Designing a minibinder for a DUF1801 domain-containing protein

The target is a DUF1801 domain-containing protein from a Euryarchaeota archaeon.

Target sequence: MKNDKFVFLWSQIVELVKLECEGLNIIREQPGDLRIETLEGRPFVTIRIQRRHVGVYLLPLYYHQHLITKYIDELRKGKTTLYFTQNTNVDEVEIRNLIQNCRTMIGRY

Starting binder: HSSSSSSSSSELLEEWRRARRRLMNSREQFLRMMAEGGLSAEEVMRMAEQIAEQRQELVKAAIEVLAAQ

Predicted starting complex, target first:
């Protein structure tokens, strides 16, 4: 799928997320597909270009939904997936805070 | 018909990685200089424009990788 907005949007989100993932295992990083695990090999975050959105999949959210703010909840589809589209206002502080809070849950999901 | 072998998938991915590294380095430098202070408005604008250009190059390289898949 070729979509300049999704490639830019994906890249933007990846930059923000990686700032908060120092020391974790990047097990895949290609255009349109970032996958990061904990040091014990458990999924942490996956960011993929999909047909009509950029998906951010955060396994910690399945177990720790108290981390979800109103902004995040409006992006959420299901328990662990955030949908970003071309019309999404990307709030850098909210995204970085969510990732950092999820990181504090490592070992507890 | 363009040459189907103009760049291999591994070469395209390496170009994308270089563009990514370049952008990351410029962004880190910009953030450091903003935190230290002392930049003029013109210097801030010039650095922001450079980063925007590097993001466009990164996106272009990423599109080429995806197109080759």
């Amino acid at each position: 799928m070729k979509n300049d907005k999704f490639v830019f949007l994906w890249s933007q989100i990846v930059e923000l997320v990686k700032l908060e993932c120092e020391g974790l295992n990047i097990i895949r990083e290609q255009p349109g597909d970032l996958r990061i695990e904990t040091l014990e090999g458990r999924p942490f975050v996956t960011i993929r270009i999909q047909r009509r959105h950029v998906g951010v999949y955060l396994l910690p959210l399945y177990y720790h939904q108290h981390l979800i703010t109103k902004y995040i909840d409006e992006l959420r589809k299901g328990k662990t997936t955030l949908y970003f589209t071309q019309n999404t206002n990307v709030d850098e502080v909210e995204i970085r805070n969510l990732i950092q809070n999820c990181r504090t849950m490592i070992g507890r999901y | 018909h363009s040459s189907s072998s103009s760049s291999s998938s591994s070469e395209l991915l390496e170009e994308w990685r270089r563009a990514r590294r370049r952008l990351m380095n410029s962004r880190e430098q910009f953030l450091r200089m903003m935190a230290e202070g002392g930049l003029s408005a013109e210097e801030v604008m010039r650095m922001a424009e450079q980063i925007a250009e590097q993001r466009q190059e990164l996106v272009k390289a990423a599109i080429e990788v995806l197109a080759a898949q």

All structures and effects on binding here are computed predictions, not measurements.

In round 1, what does R55N+L66M do to the binder's affinity for the target?

Prediction: It lowers it, so the starting design remains the current lead. Binder Arg55 lies against target Phe8 and forms a salt bridge with Glu15, while binder Leu66 rests on target Pro31. The variant has no reliable bound structure. Neutral asparagine cannot keep the bridge, but either replacement could be responsible.

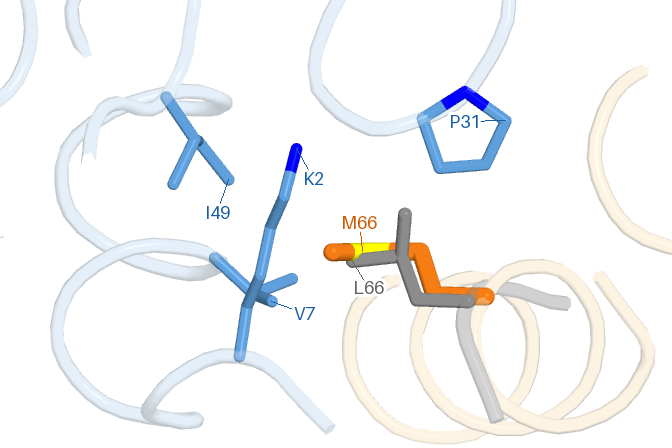
L66M near target Val7 and Pro31, with the old side chain gray, the new one orange and target residues blue. The close-ups each come from a single predicted structure, whose polar contacts are dashed; the discussion ignores those that don't recur across predictions.

True or false: round 2's L13M+A48Q+L58F variant binds less tightly than the current lead.

Prediction: False; it binds more tightly and becomes the lead. Binder Leu13 only grazes target Pro31, whereas the longer Met13 settles against Gln30 and Pro31. Likewise, Phe58 makes firm contact with target Ser11, which Leu58 hardly reaches. Position 48 stays off the interface. Fuller surface contact may explain the gain, though no replacement is tested alone.

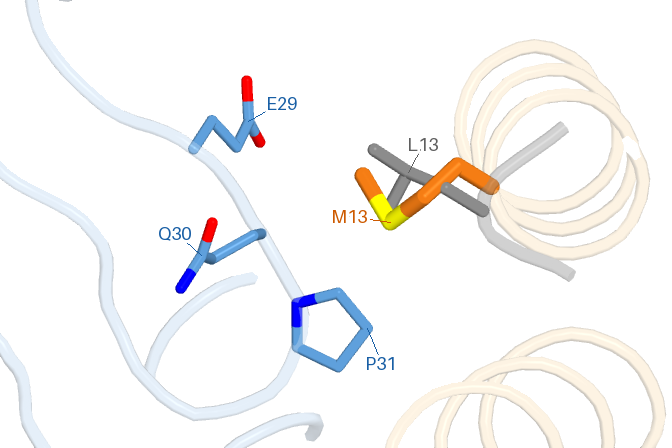
L13M beside target Glu29, Gln30 and Pro31.

In round 3, is M24D an upgrade over the current lead for binding?

Prediction: Yes, and it is carried forward. Met24, in the binder's first helix, lies against target Glu15, Lys18 and Leu19. Asp24 trades those contacts for a salt bridge with Lys18, which seems to outweigh having the like charges of target Glu15 and Glu29 nearby.

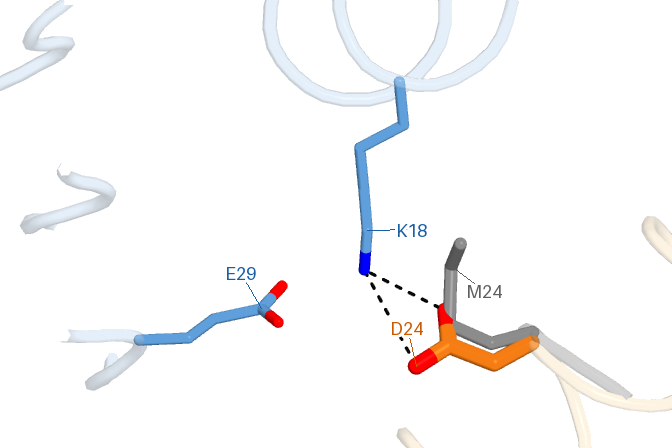
M24D with target Lys18 and Glu29, the old binder overlaid on the new pose.

What does round 4's R20I+V59F+A62Y do to affinity?

Prediction: It lowers it sharply, and the lead stands. Binder Arg20 holds target Glu29 through a salt bridge and a backbone hydrogen bond, while Val59 and Ala62 sit against target Phe8 and Pro31. The variant finds no dependable placement. Lost charge pairing and crowding by two new rings are both plausible causes.

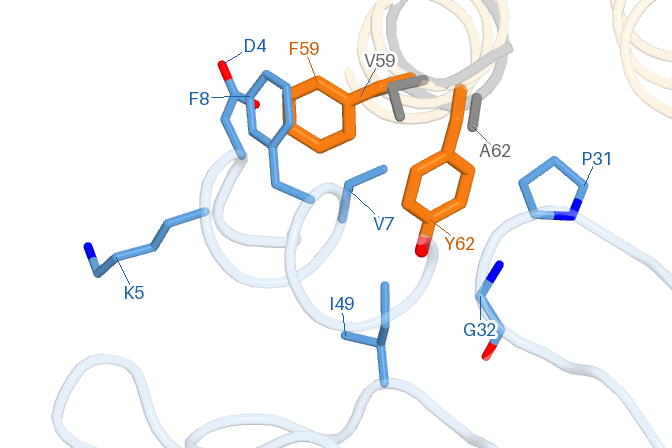
V59F and A62Y near target Phe8 and Pro31, overlaid on the earlier design's pose.

True or false: round 5's I63H variant binds less tightly than the current lead.

Prediction: True, much less tightly, so it is dropped. Ile63, in the binder's second helix, nestles against target Asp4 and Val7. Histidine keeps both contacts and adds hydrogen bonds to Asp4. A polar ring may suit the nonpolar Val7 too poorly for those bonds to compensate.

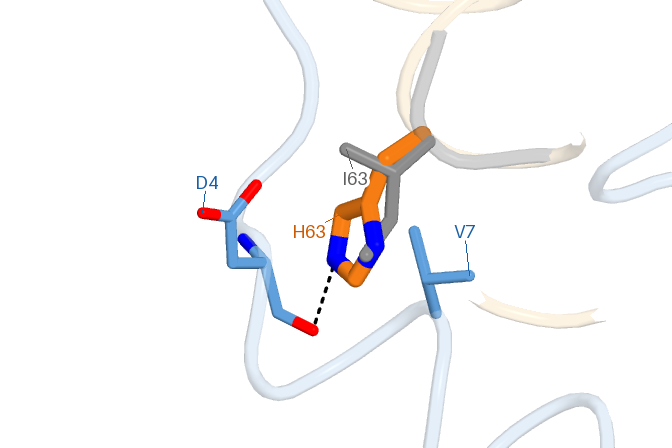
I63H beside target Asp4 and Val7.

Is round 6's R20H an upgrade for binding?

Prediction: No, it is a large downgrade and is set aside. Binder His20 forms hydrogen bonds with target Lys18 and Glu29 but loses arginine's salt bridge and backbone bond to Glu29. Histidine is shorter and mostly uncharged, which suggests that this position needs reach and positive charge.

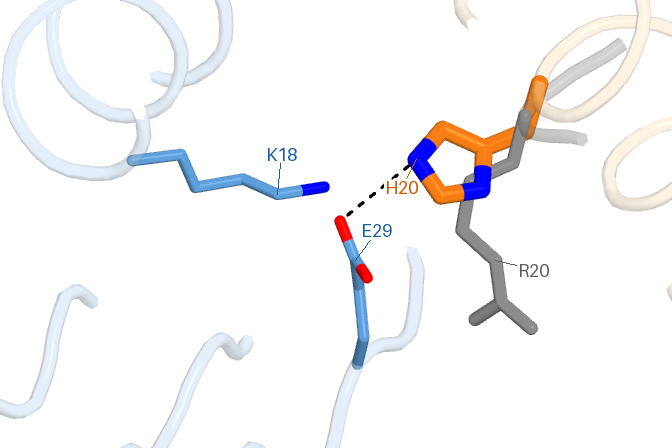
R20H with target Lys18 and Glu29.

In round 7, what does R17E+R27L do to affinity?

Prediction: It raises it, giving a new lead. Binder Arg27 pairs with target Glu15 and touches Leu19, but also presses against the positive Lys18. Leu27 simply rests on Glu15, which now forms a salt bridge with binder Arg55. Relief of repulsion may help. Position 17 has no lasting target contact either way, though its charge reversal could also contribute.

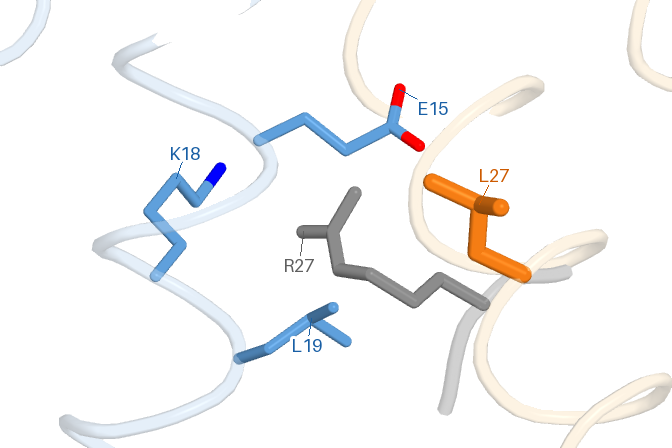
R27L near target Glu15, Lys18 and Leu19.

True or false: round 8's S9P variant binds less tightly than the current lead.

Prediction: False; binding is roughly equal, and Ser9 stays. Neither side chain at this binder position engages the target. Proline can disrupt a helix, but is probably tolerated this early in the first one.

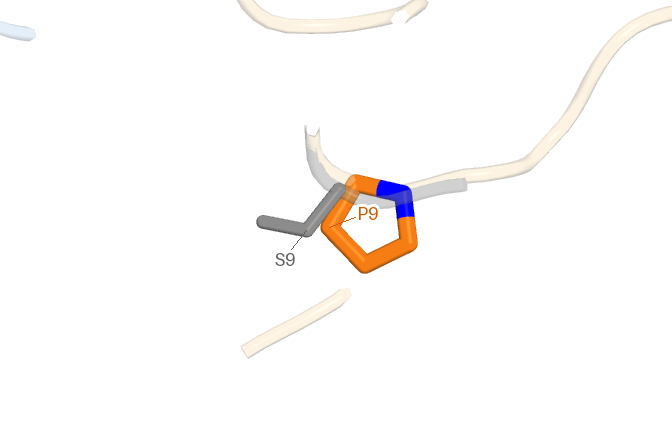
S9P, with no target residue close enough to show.

Is round 9's W16F+F58D an upgrade for binding?

Prediction: No, it is a steep downgrade and is not kept. Binder Trp16 spans target Glu29, Gln30 and Pro31, and Phe58 now covers target Trp10 and Ser11. The variant yields no trustworthy complex. Shrinking one ring system and swapping the other for a charge probably strips away nonpolar contact, in unknown shares.

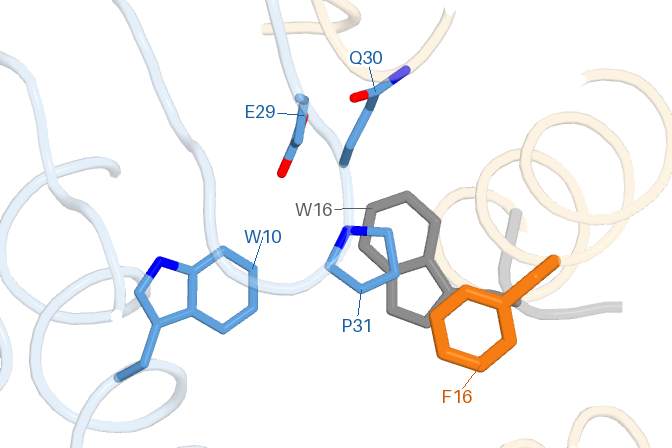
W16F near target Trp10, Glu29, Gln30 and Pro31, overlaid on the earlier design's pose.

What does round 10's Q29E do to affinity?

Prediction: Nothing meaningful; affinity holds steady, and the lead is unchanged. The binder's position 29 makes no consistent target contact as glutamine or glutamate, so the added charge presumably has little to act on.

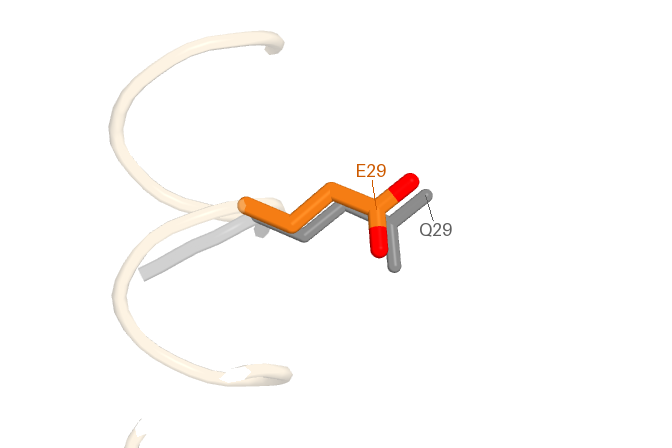
Q29E, with no target residue within drawing range.

True or false: round 11's W16Q+R20F variant binds less tightly than the current lead.

Prediction: True, by a wide margin, and it is discarded. Both binder residues normally meet target Glu29, and the variant cannot be placed reliably. Glutamine lacks tryptophan's broad face and phenylalanine lacks arginine's charge, so either loss could matter.

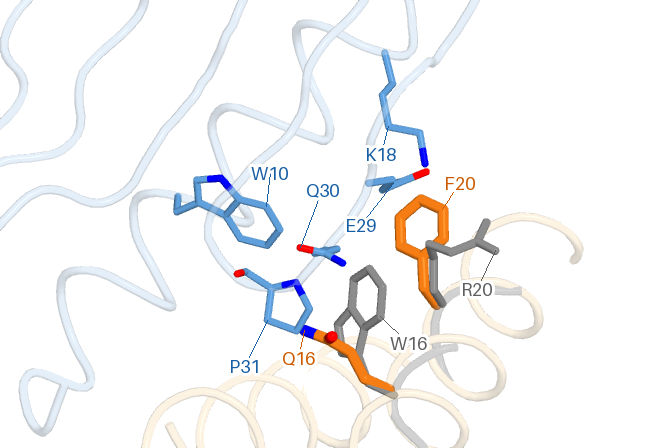
W16Q and R20F near target Glu29, Gln30 and Pro31, overlaid on the earlier design's pose.

In round 12, is I63N an upgrade for binding?

Prediction: No, it is a downgrade, so Ile63 remains. Binder Asn63 still touches target Asp4 and Val7 and adds a hydrogen bond to Asp4. As with histidine, the new bond apparently cannot make up for isoleucine's nonpolar fit.

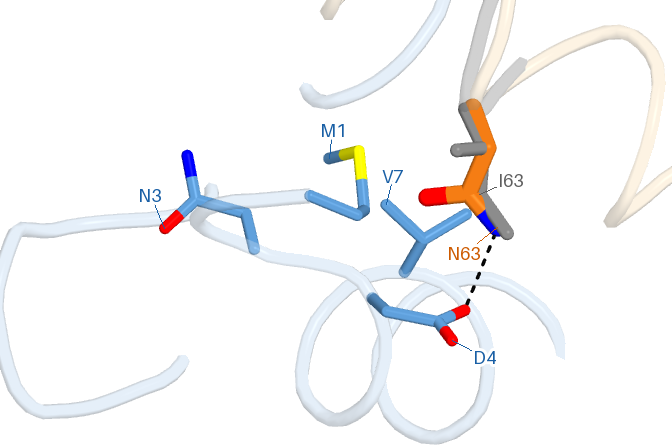
I63N beside target Asp4 and Val7.

What does round 13's L27F+V65T+A67T do to affinity?

Prediction: It lowers it greatly, and the lead holds. In the lead, Leu27 meets target Glu15, Val65 meets Pro31, and Ala67 just brushes Met1. No convincing bound arrangement emerges for the variant. A bulky ring at 27 or a hydroxyl beside target Pro31 might interfere, but the cause is unresolved.

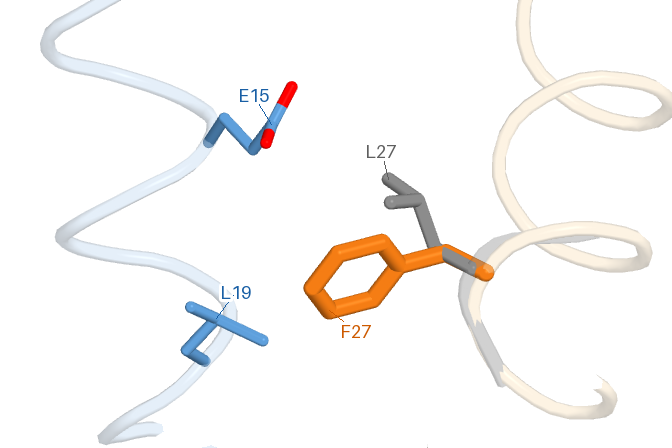
L27F near target Glu15 and Leu19, overlaid on the earlier design's pose.

True or false: round 14's M13Y+A62W variant binds less tightly than the current lead.

Prediction: True, far less tightly, and it is left behind. Binder Met13 and Ala62 both touch target Pro31, and with large rings in their places the binding mode becomes uncertain. Crowding is a reasonable guess, consistent with round 4, though neither round isolates position 62.

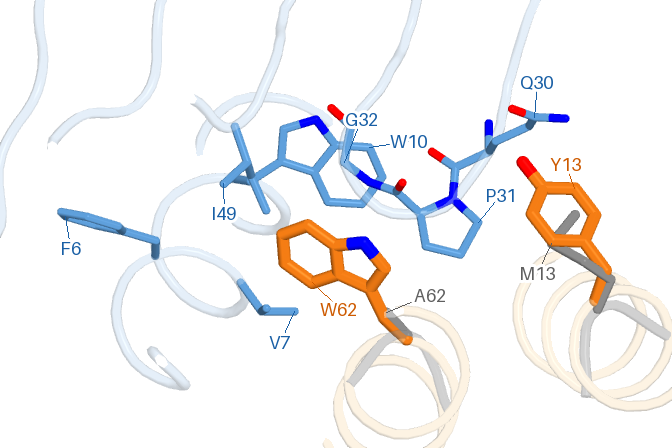
M13Y and A62W around target Gln30 and Pro31, overlaid on the earlier design's pose.

Is round 15's V59I an upgrade for binding?

Prediction: No, it is a sideways move, and Val59 stays. Binder Ile59 keeps valine's contact with target Phe8 and also reaches Ser11. The site seems to have room for one more carbon without rewarding it.

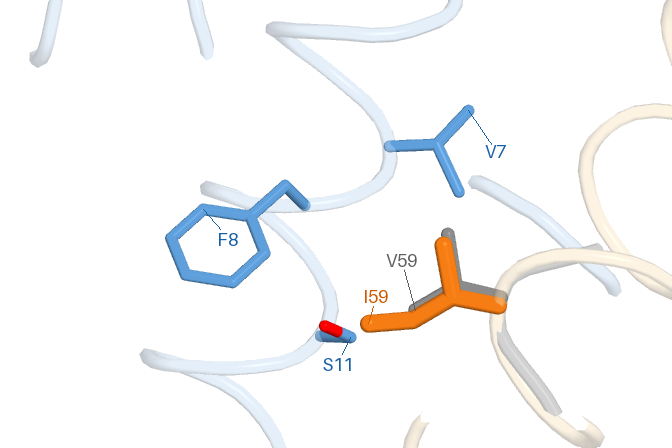
V59I beside target Val7, Phe8 and Ser11.

What does round 16's D24E+F58E+I63L do to affinity?

Prediction: It lowers it substantially, and the lead is retained. Binder Glu24 keeps the bridge to target Lys18, and Leu63 still meets Asp4 and Val7. Glu58, however, exchanges the ring's contact with target Trp10 and Ser11 for a hydrogen bond to Ser11, and binder Arg20 loses its bridge to target Glu29. Those losses may explain the drop, but no single replacement can be blamed.

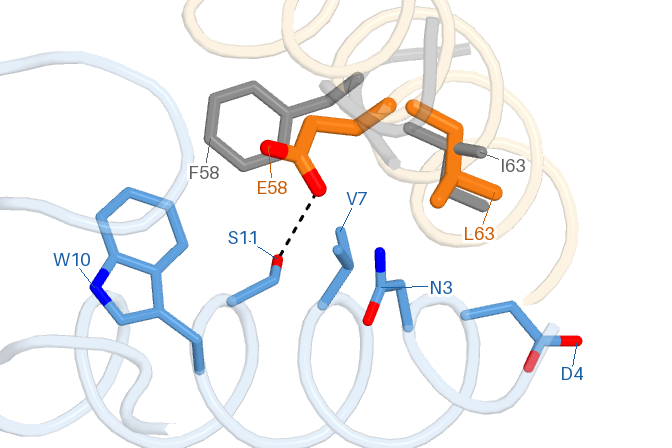
F58E and I63L near target Asp4, Val7, Trp10 and Ser11.

The best design overall comes from round 7 and carries L13M+R17E+M24D+R27L+A48Q+L58F. It is predicted to bind far better than the starting design, with a confidently modelled interface.

Final binder: HSSSSSSSSSELMEEWERARRRLDNSLEQFLRMMAEGGLSAEEVMRMQEQIAEQRQEFVKAAIEVLAAQ

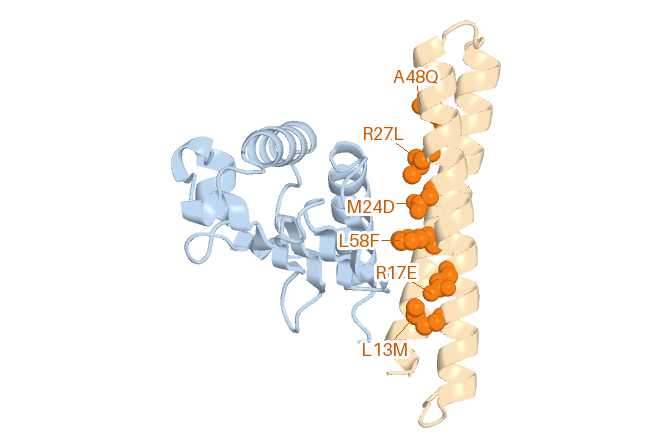
The final complex, with the target pale blue, the binder pale orange and side chains that differ from the start as orange spheres.

What does this target want from a binder?

The predictions favor nonpolar cover around target Pro31, supplied by binder Met13, Trp16, a small Ala62, Val65 and Leu66. Along the target's helix, they favor an aromatic Phe58 against Trp10 and Ser11, valine or isoleucine at 59 against Phe8, and Ile63 against Asp4 and Val7. Uncharged Leu27 and Leu31 cover target Glu15 and Leu19. The preferred charge pairs join binder Arg20 to target Glu29, Asp24 to target Lys18, and Arg55 to target Glu15.

The clearest things to avoid are trading Ile63 for a polar residue and giving up Arg20's salt bridge, even for new hydrogen bonds. Less certainly, because the replacements come in groups, the predictions also disfavor smaller residues at 16, acids at 58 and bulky rings at 62.